# Fitting a nanobody to a pyridoxamine 5'-phosphate oxidase family protein

A glutamate on one of the target's helices sat in the thick of this site, met by charged, aromatic and aliphatic side chains from a nanobody. The target was a pyridoxamine 5'-phosphate oxidase N-terminal domain-containing protein from Actinomycetes. All structures and outcomes here were computed, not measured.

Target: MGIPLADRQELLSQPLIAALSVSREDGRGPLTVPIWYDYTPGGEAWFVTGKDSLKAKLIKAAGRCTLMVERLDPTVRYVSVEGPVRIADAAEGDMEAMARRYLPPEAVGPYLAEAANYPPEVTIRLTPENWLSADLGAL

Starting nanobody: QLQLVESGGGLVQAGGSMRLSCAASRNVAVYAIGWHRQAPGKQRELVAKIVFTSTDYADSVKGRFTISRDNTKNTVYLQMNSLKVEDTAVYYCAALMLNYEQRYWGQGTQVTVSS

This is the structural model for those sequences.
């Protein structure tokens, strides 16, 4: 079941808006929110978020998270990847790399300048262990 | 932290025009900015948004309302033409920095359209 690994990696490599999902310890369903992320085939998926955000706290407690992306064209396709994480303070250039992936070039500088007014960030790196994927054909 | 202050509301006759302003305390250019409205007894609804140069409008206001931005004044405008009684509402400016969770709201400005 699912699509070939190379096709999973190709979809995940696109600057899509991912659904980030992480379990809670309080009996509630998982936290699920949109997020920008980056991925290079064969490597880790990674994203930045506020160091003290609910996302960061829950991911630190769970030690794992899921990213899911989808597209509708040319065919309906989704990829979900789950695995262990490692967390570090955001490195110089992490925010810039992320902004360049999702924003027009002329917006990157102003975005980074405004981002400096926000609380400190961490970079969370997900090792892809478990994949779920499907291609459901053209609409 | 980011502050938004709406102004320009008031009483206007149906068919008239009015321009709302949303003054931001910082760099409005990198925020997704939306005008929302809430009529008595109704839920707040998005009527116009601007993200960089891209604009979008609710069907109920297309062709009548125009959102614009002056980055040198950190101000977003909503030009409202051909006003109708059903446009009566409190209008709110909202700002969201892309990939962040915090949405900022202004206090709102009342628009009343009389027939």
């Amino acid at each position: 079941m699912g699509i070939p690994l190379a096709d999973r990696q190709e979809l995940l490599s696109q600057p899509l808006i991912a659904a980030l999902s992480v379990s809670r310890e309080d009996g509630r369903g998982p936290l699920t929110v949109p997020i920008w992320y980056d991925y290079t085939p064969g490597g880790e998926a990674w994203f930045v978020t506020g160091k003290d955000s609910l996302k960061a706290k829950l991911i630190k407690a769970a030690g794992r998270c899921t990213l899911m992306v989808e597209r509708l064209d040319p065919t309906v396709r989704y990829v979900s990847v789950e695995g262990p994480v490692r967390i570090a303070d955001a490195a110089e250039g992490d925010m810039e790399a992320m902004a360049r992936r999702y924003l027009p070039p002329e917006a990157v500088g102003p975005y980074l300048a405004e981002a400096a007014n926000y609380p400190p960030e961490v970079t969370i790196r997900l090792t892809p262990e478990n994949w779920l994927s499907a291609d459901l054909g053209a609409l | 932290q980011l502050q938004l202050v709406e102004s320009g509301g008031g009483l206007v006759q149906a068919g008239g025009s009015m321009r709302l302003s949303c003054a931001a305390s910082r760099n409005v250019a990198v925020y997704a900015i939306g005008w929302h409205r809430q009529a008595p007894g109704k839920q707040r609804e998005l009527v116009a948004k601007i993200v960089f140069t891209s604009t979008d409008y609710a069907d109920s206001v297309k062709g009548r309302f125009t959102i614009s931005r002056d980055n040198t004044k950190n101000t977003v405008y909503l030009q409202m033409n051909s006003l109708k009684v059903e446009d009566t509402a409190v209008y709110y400016c909202a700002a969201l920095m892309l990939n962040y969770e915090q949405r900022y709201w202004g206090q709102g400005t009342q628009v009343t359209v009389s027939s």

Numbering is sequential along each chain, not by an antibody scheme. Every swap was on the binder, and "the template" means the best design so far.

## CDR3 and CDR2 against the target's loops

When L98W and N99M were introduced together, predicted binding declined sharply. In CDR3, L98 and N99 had both rested against target W36, with the L98 backbone hydrogen-bonded to target Y111 and N99 to the W36 backbone. The variant could not be placed reliably. Added bulk or a lost polar group might have been responsible.

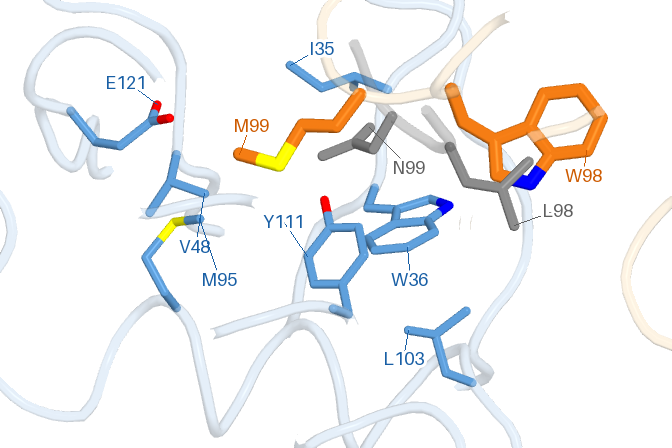
L98W and N99M near target W36 and Y111, with old side chains gray, new ones orange and target residues blue. The close-ups each come from a single predicted structure, whose polar contacts are dashed; the text goes by what most predictions agree on, which may be fewer bonds.

With F52L, the binder was expected to hold the target far less avidly. In CDR2, F52 had covered target L103, P104 and A107, whereas leucine reached only P104. CDR3 contacts also rearranged: binder N99 gained a hydrogen bond to target Y111, but L98 lost its own, and M97 left target E114 and A115.

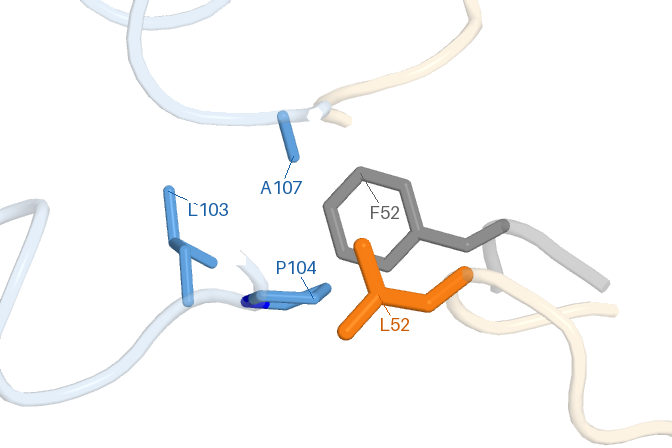
F52L beside target L103, P104 and A107.

With Y100W, predicted affinity fell steeply. Binder Y100 had leaned on target Y118 and hydrogen-bonded to target E121. Tryptophan gave up both and lay against target I17 and P34, suggesting that the tyrosine hydroxyl had helped anchor the ring.

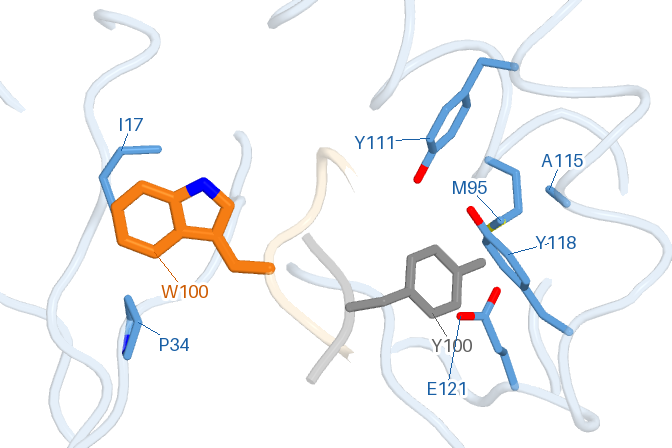
Y100W among target I17, P34, Y118 and E121.

When N27K and L98I went into the template, modelled binding declined severely. Binder N27 had only grazed target P110 and E114, while L98 had sat against target W36. Isoleucine branches nearer the backbone and might have strained CDR3, but there was no trustworthy pose and neither swap was tested alone.

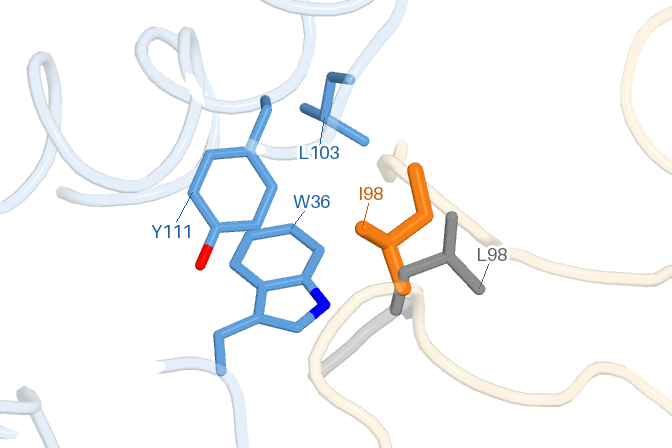
L98I near target W36, L103 and Y111.

## CDR1 and CDR2 along the target helix

With V30F, the binder was predicted to grip far more weakly. In CDR1, V30 had nestled among target P110, Y111 and E114, the glutamate mentioned above. No dependable pose emerged, plausibly because a phenyl ring overfilled a valine-sized space.

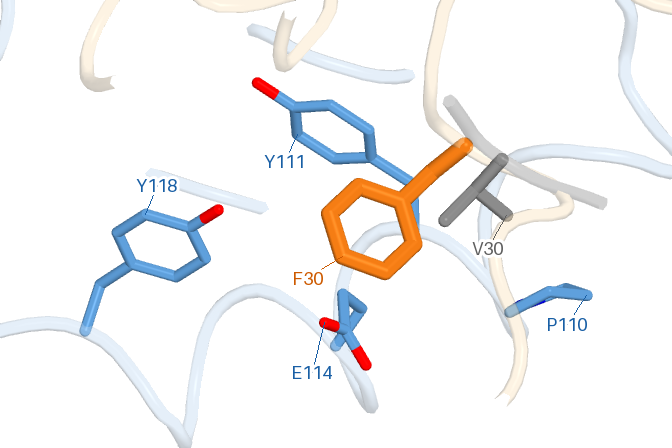
V30F laid onto the template's pose, near target P110, Y111 and E114.

With F52R, computed affinity fell a long way. The binding geometry became uncertain. The patch of target L103, P104 and A107 that had held the phenyl ring was nonpolar, and probably offered little compensation for burying a charge.

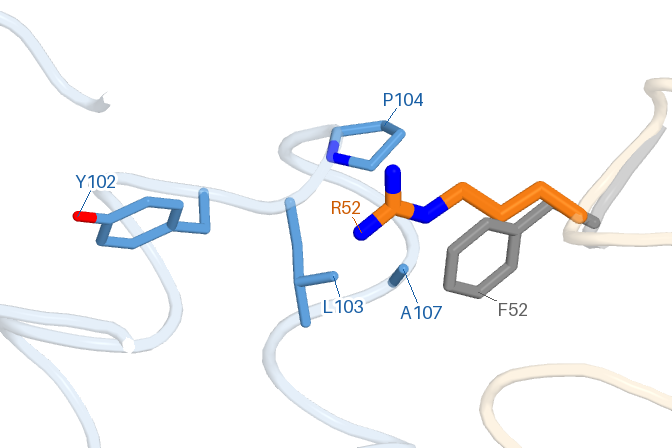
F52R laid onto the template's pose, near target L103, P104 and A107.

When R26G and F52I were introduced, predicted binding dropped sharply. Binder R26 had formed a salt bridge with target E114 and lain against target N117. Glycine removed that side chain, while isoleucine replaced the ring over target P104. Their separate effects were unknown, and no convincing complex emerged.

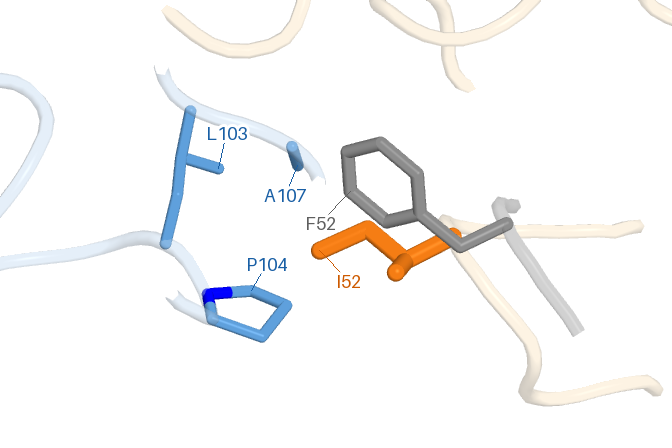
F52I beside target L103, P104 and A107.

With R26K, the binder was expected to bind much less avidly. Lysine kept the positive charge, yet the variant had no settled pose. Charge alone therefore seemed insufficient, and arginine's reach and flat guanidinium group may have suited target E114 and N117 better.

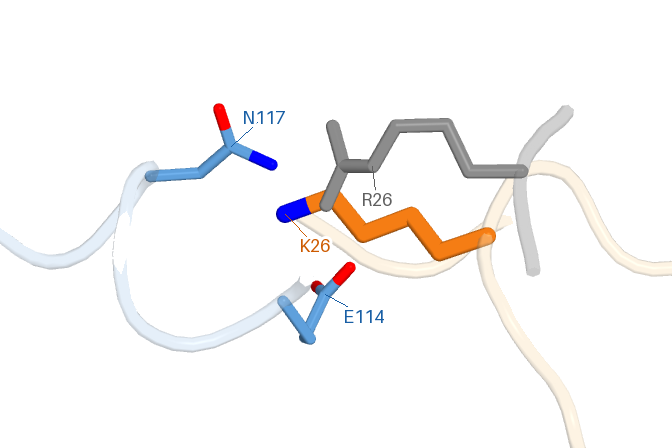
R26K near target E114 and N117.

With R26S and N99F, modelled affinity plunged. Serine could not reproduce the salt bridge to target E114, nor a phenyl ring the hydrogen bond to the target W36 backbone. Either loss might explain why the binder could not be positioned with confidence.

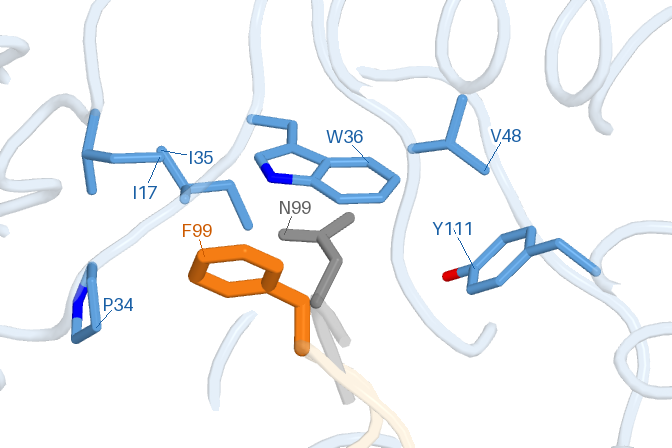
N99F near target I35, W36 and Y111.

## In and around CDR1

When I33V was introduced, predicted binding improved, and this variant became the template. Neither residue touched the target consistently, so the contacts did not explain the gain. An indirect effect on how CDR1 sat was one possibility.

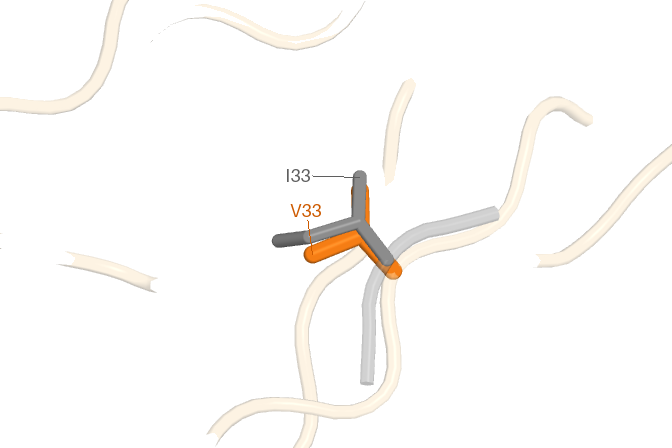
I33V, with no target residue close enough to be drawn.

With R26Y and L98Y, the binder was predicted to attach far less avidly. The pair removed the charge facing target E114 and put a larger, more polar side chain beside target W36. No reliable pose was found, and either swap could have been at fault.

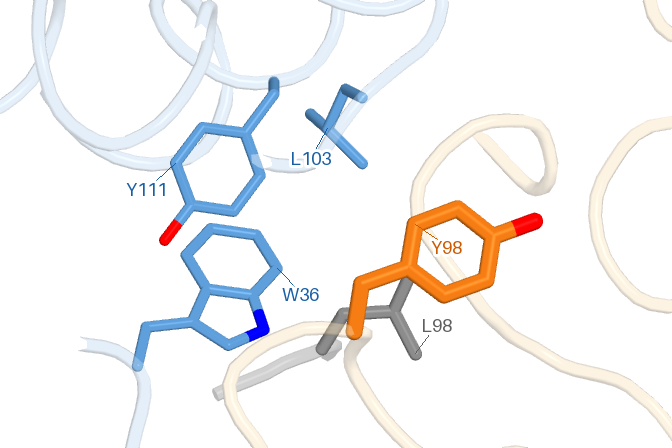
L98Y near target W36, L103 and Y111.

With A29F, computed affinity rose. Alanine had made no lasting contact, whereas phenylalanine lay across target E106, A107 and P110. The ring apparently covered helix surface that a methyl group could not reach. A29F joined I33V in the template.

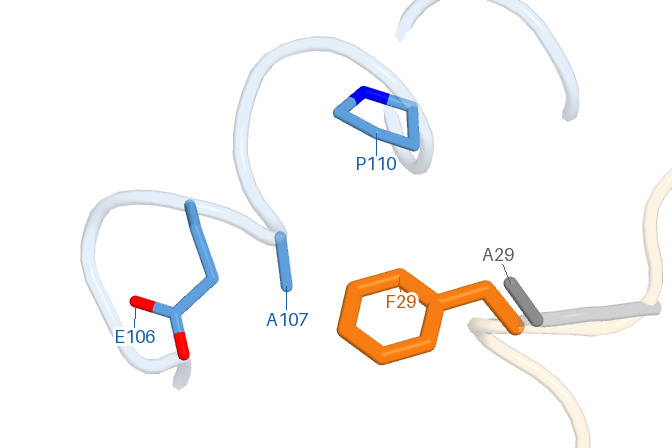
A29F against target E106, A107 and P110.

## CDR3 from target W36 to Y118, and the CDR2 patch

When N99G went into the template, predicted binding declined. Glycine only brushed target W36 and Y111, losing asparagine's hydrogen bond and probably loosening the loop. Elsewhere, binder F29 lost contact with target P110, although binder Y104 gained a hydrogen bond to target Y118.

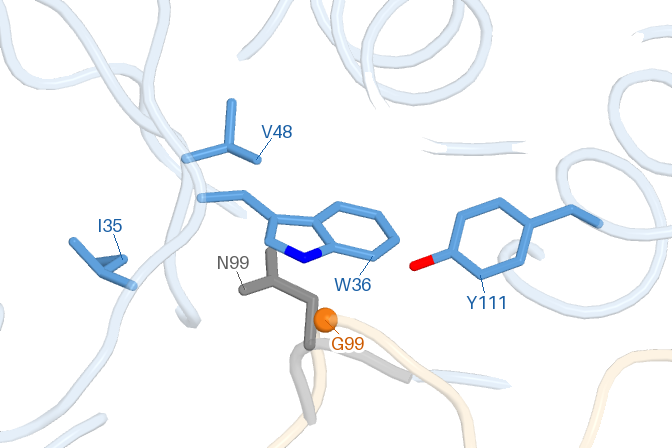
N99G near target I35, W36 and Y111.

With M97L, the binder was expected to bind about as before, so the template kept methionine. Leucine still met target Y111, E114 and Y118 but missed A115, while binder V30 picked up target A107. Either medium-sized hydrophobic side chain seemed to serve here.

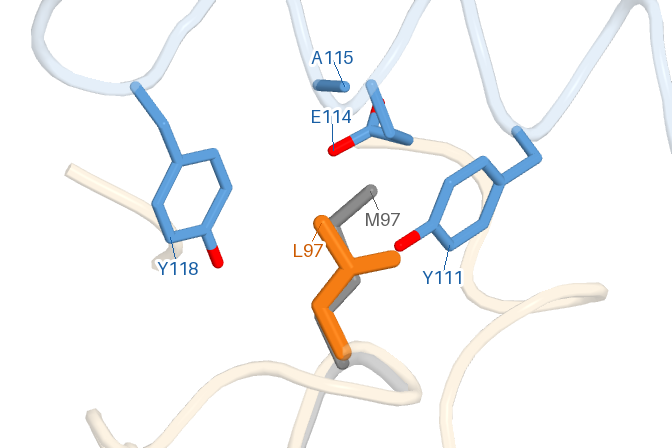
M97L among target Y111, E114, A115 and Y118.

With L98Q, modelled affinity fell heavily. The complex could no longer be predicted with confidence. Glutamine is close to leucine in size, so the likely problem was a polar amide where a hydrocarbon had met target W36.

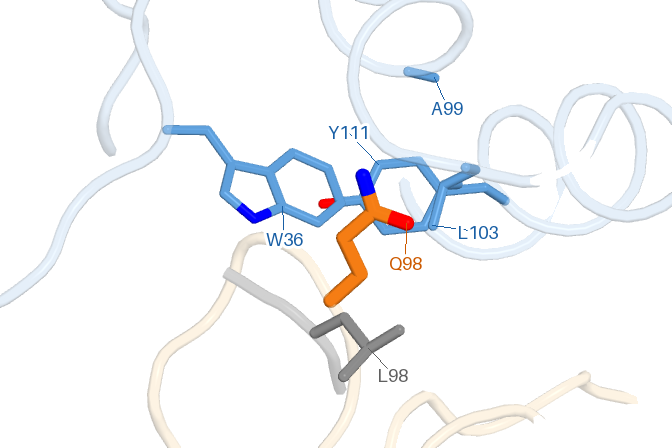
L98Q laid onto the template's pose, near target W36, L103 and Y111.

When F52L and Y104H were introduced together, predicted binding improved, and both were kept. Binder H104 hydrogen-bonded to target Y118, which the tyrosine had merely skimmed. Binder L52 again reached only target P104, but this time L98 kept its backbone hydrogen bond and M97 its packing. F52L had fared very badly alone, though on a template lacking I33V and A29F. Histidine, those earlier swaps or their combination might have made the difference.

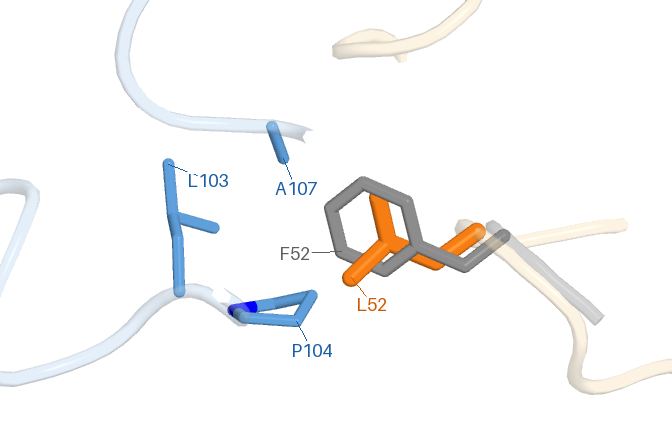
F52L near target L103, P104 and A107.

## The whole interface

That last variant was the best overall. It carried A29F, I33V, F52L and Y104H, had a confidently modelled interface, and was predicted to bind far better than the start.

Final nanobody: QLQLVESGGGLVQAGGSMRLSCAASRNVFVYAVGWHRQAPGKQRELVAKIVLTSTDYADSVKGRFTISRDNTKNTVYLQMNSLKVEDTAVYYCAALMLNYEQRHWGQGTQVTVSS

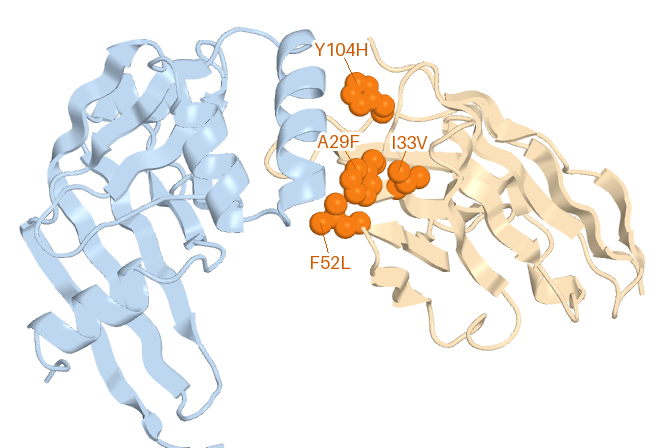
The final complex, with the target pale blue, the binder pale orange and side chains that differ from the start as orange spheres.

Along the target helix, the predictions favored a binder with arginine at 26 to pair with target E114, phenylalanine at 29, a compact valine at 30, and methionine or leucine at 97. Away from direct contact, they preferred valine to isoleucine at 33. Around target W36, they favored leucine at 98 and a hydrogen-bonding asparagine at 99, with tyrosine at 100 reaching target E121.

Position 52 suited phenylalanine, or leucine in the final combination, where histidine at 104 bonded to target Y118. Binder Y31, hydrogen-bonded to target E114 and Y118, and binder E101, salt-bridged to target K55, also carried the interface but were never varied.

The predictions argued against replacing binder R26 even with lysine, or using a bulky ring at 30, arginine at 52, a polar side chain at 98, glycine at 99 or tryptophan at 100.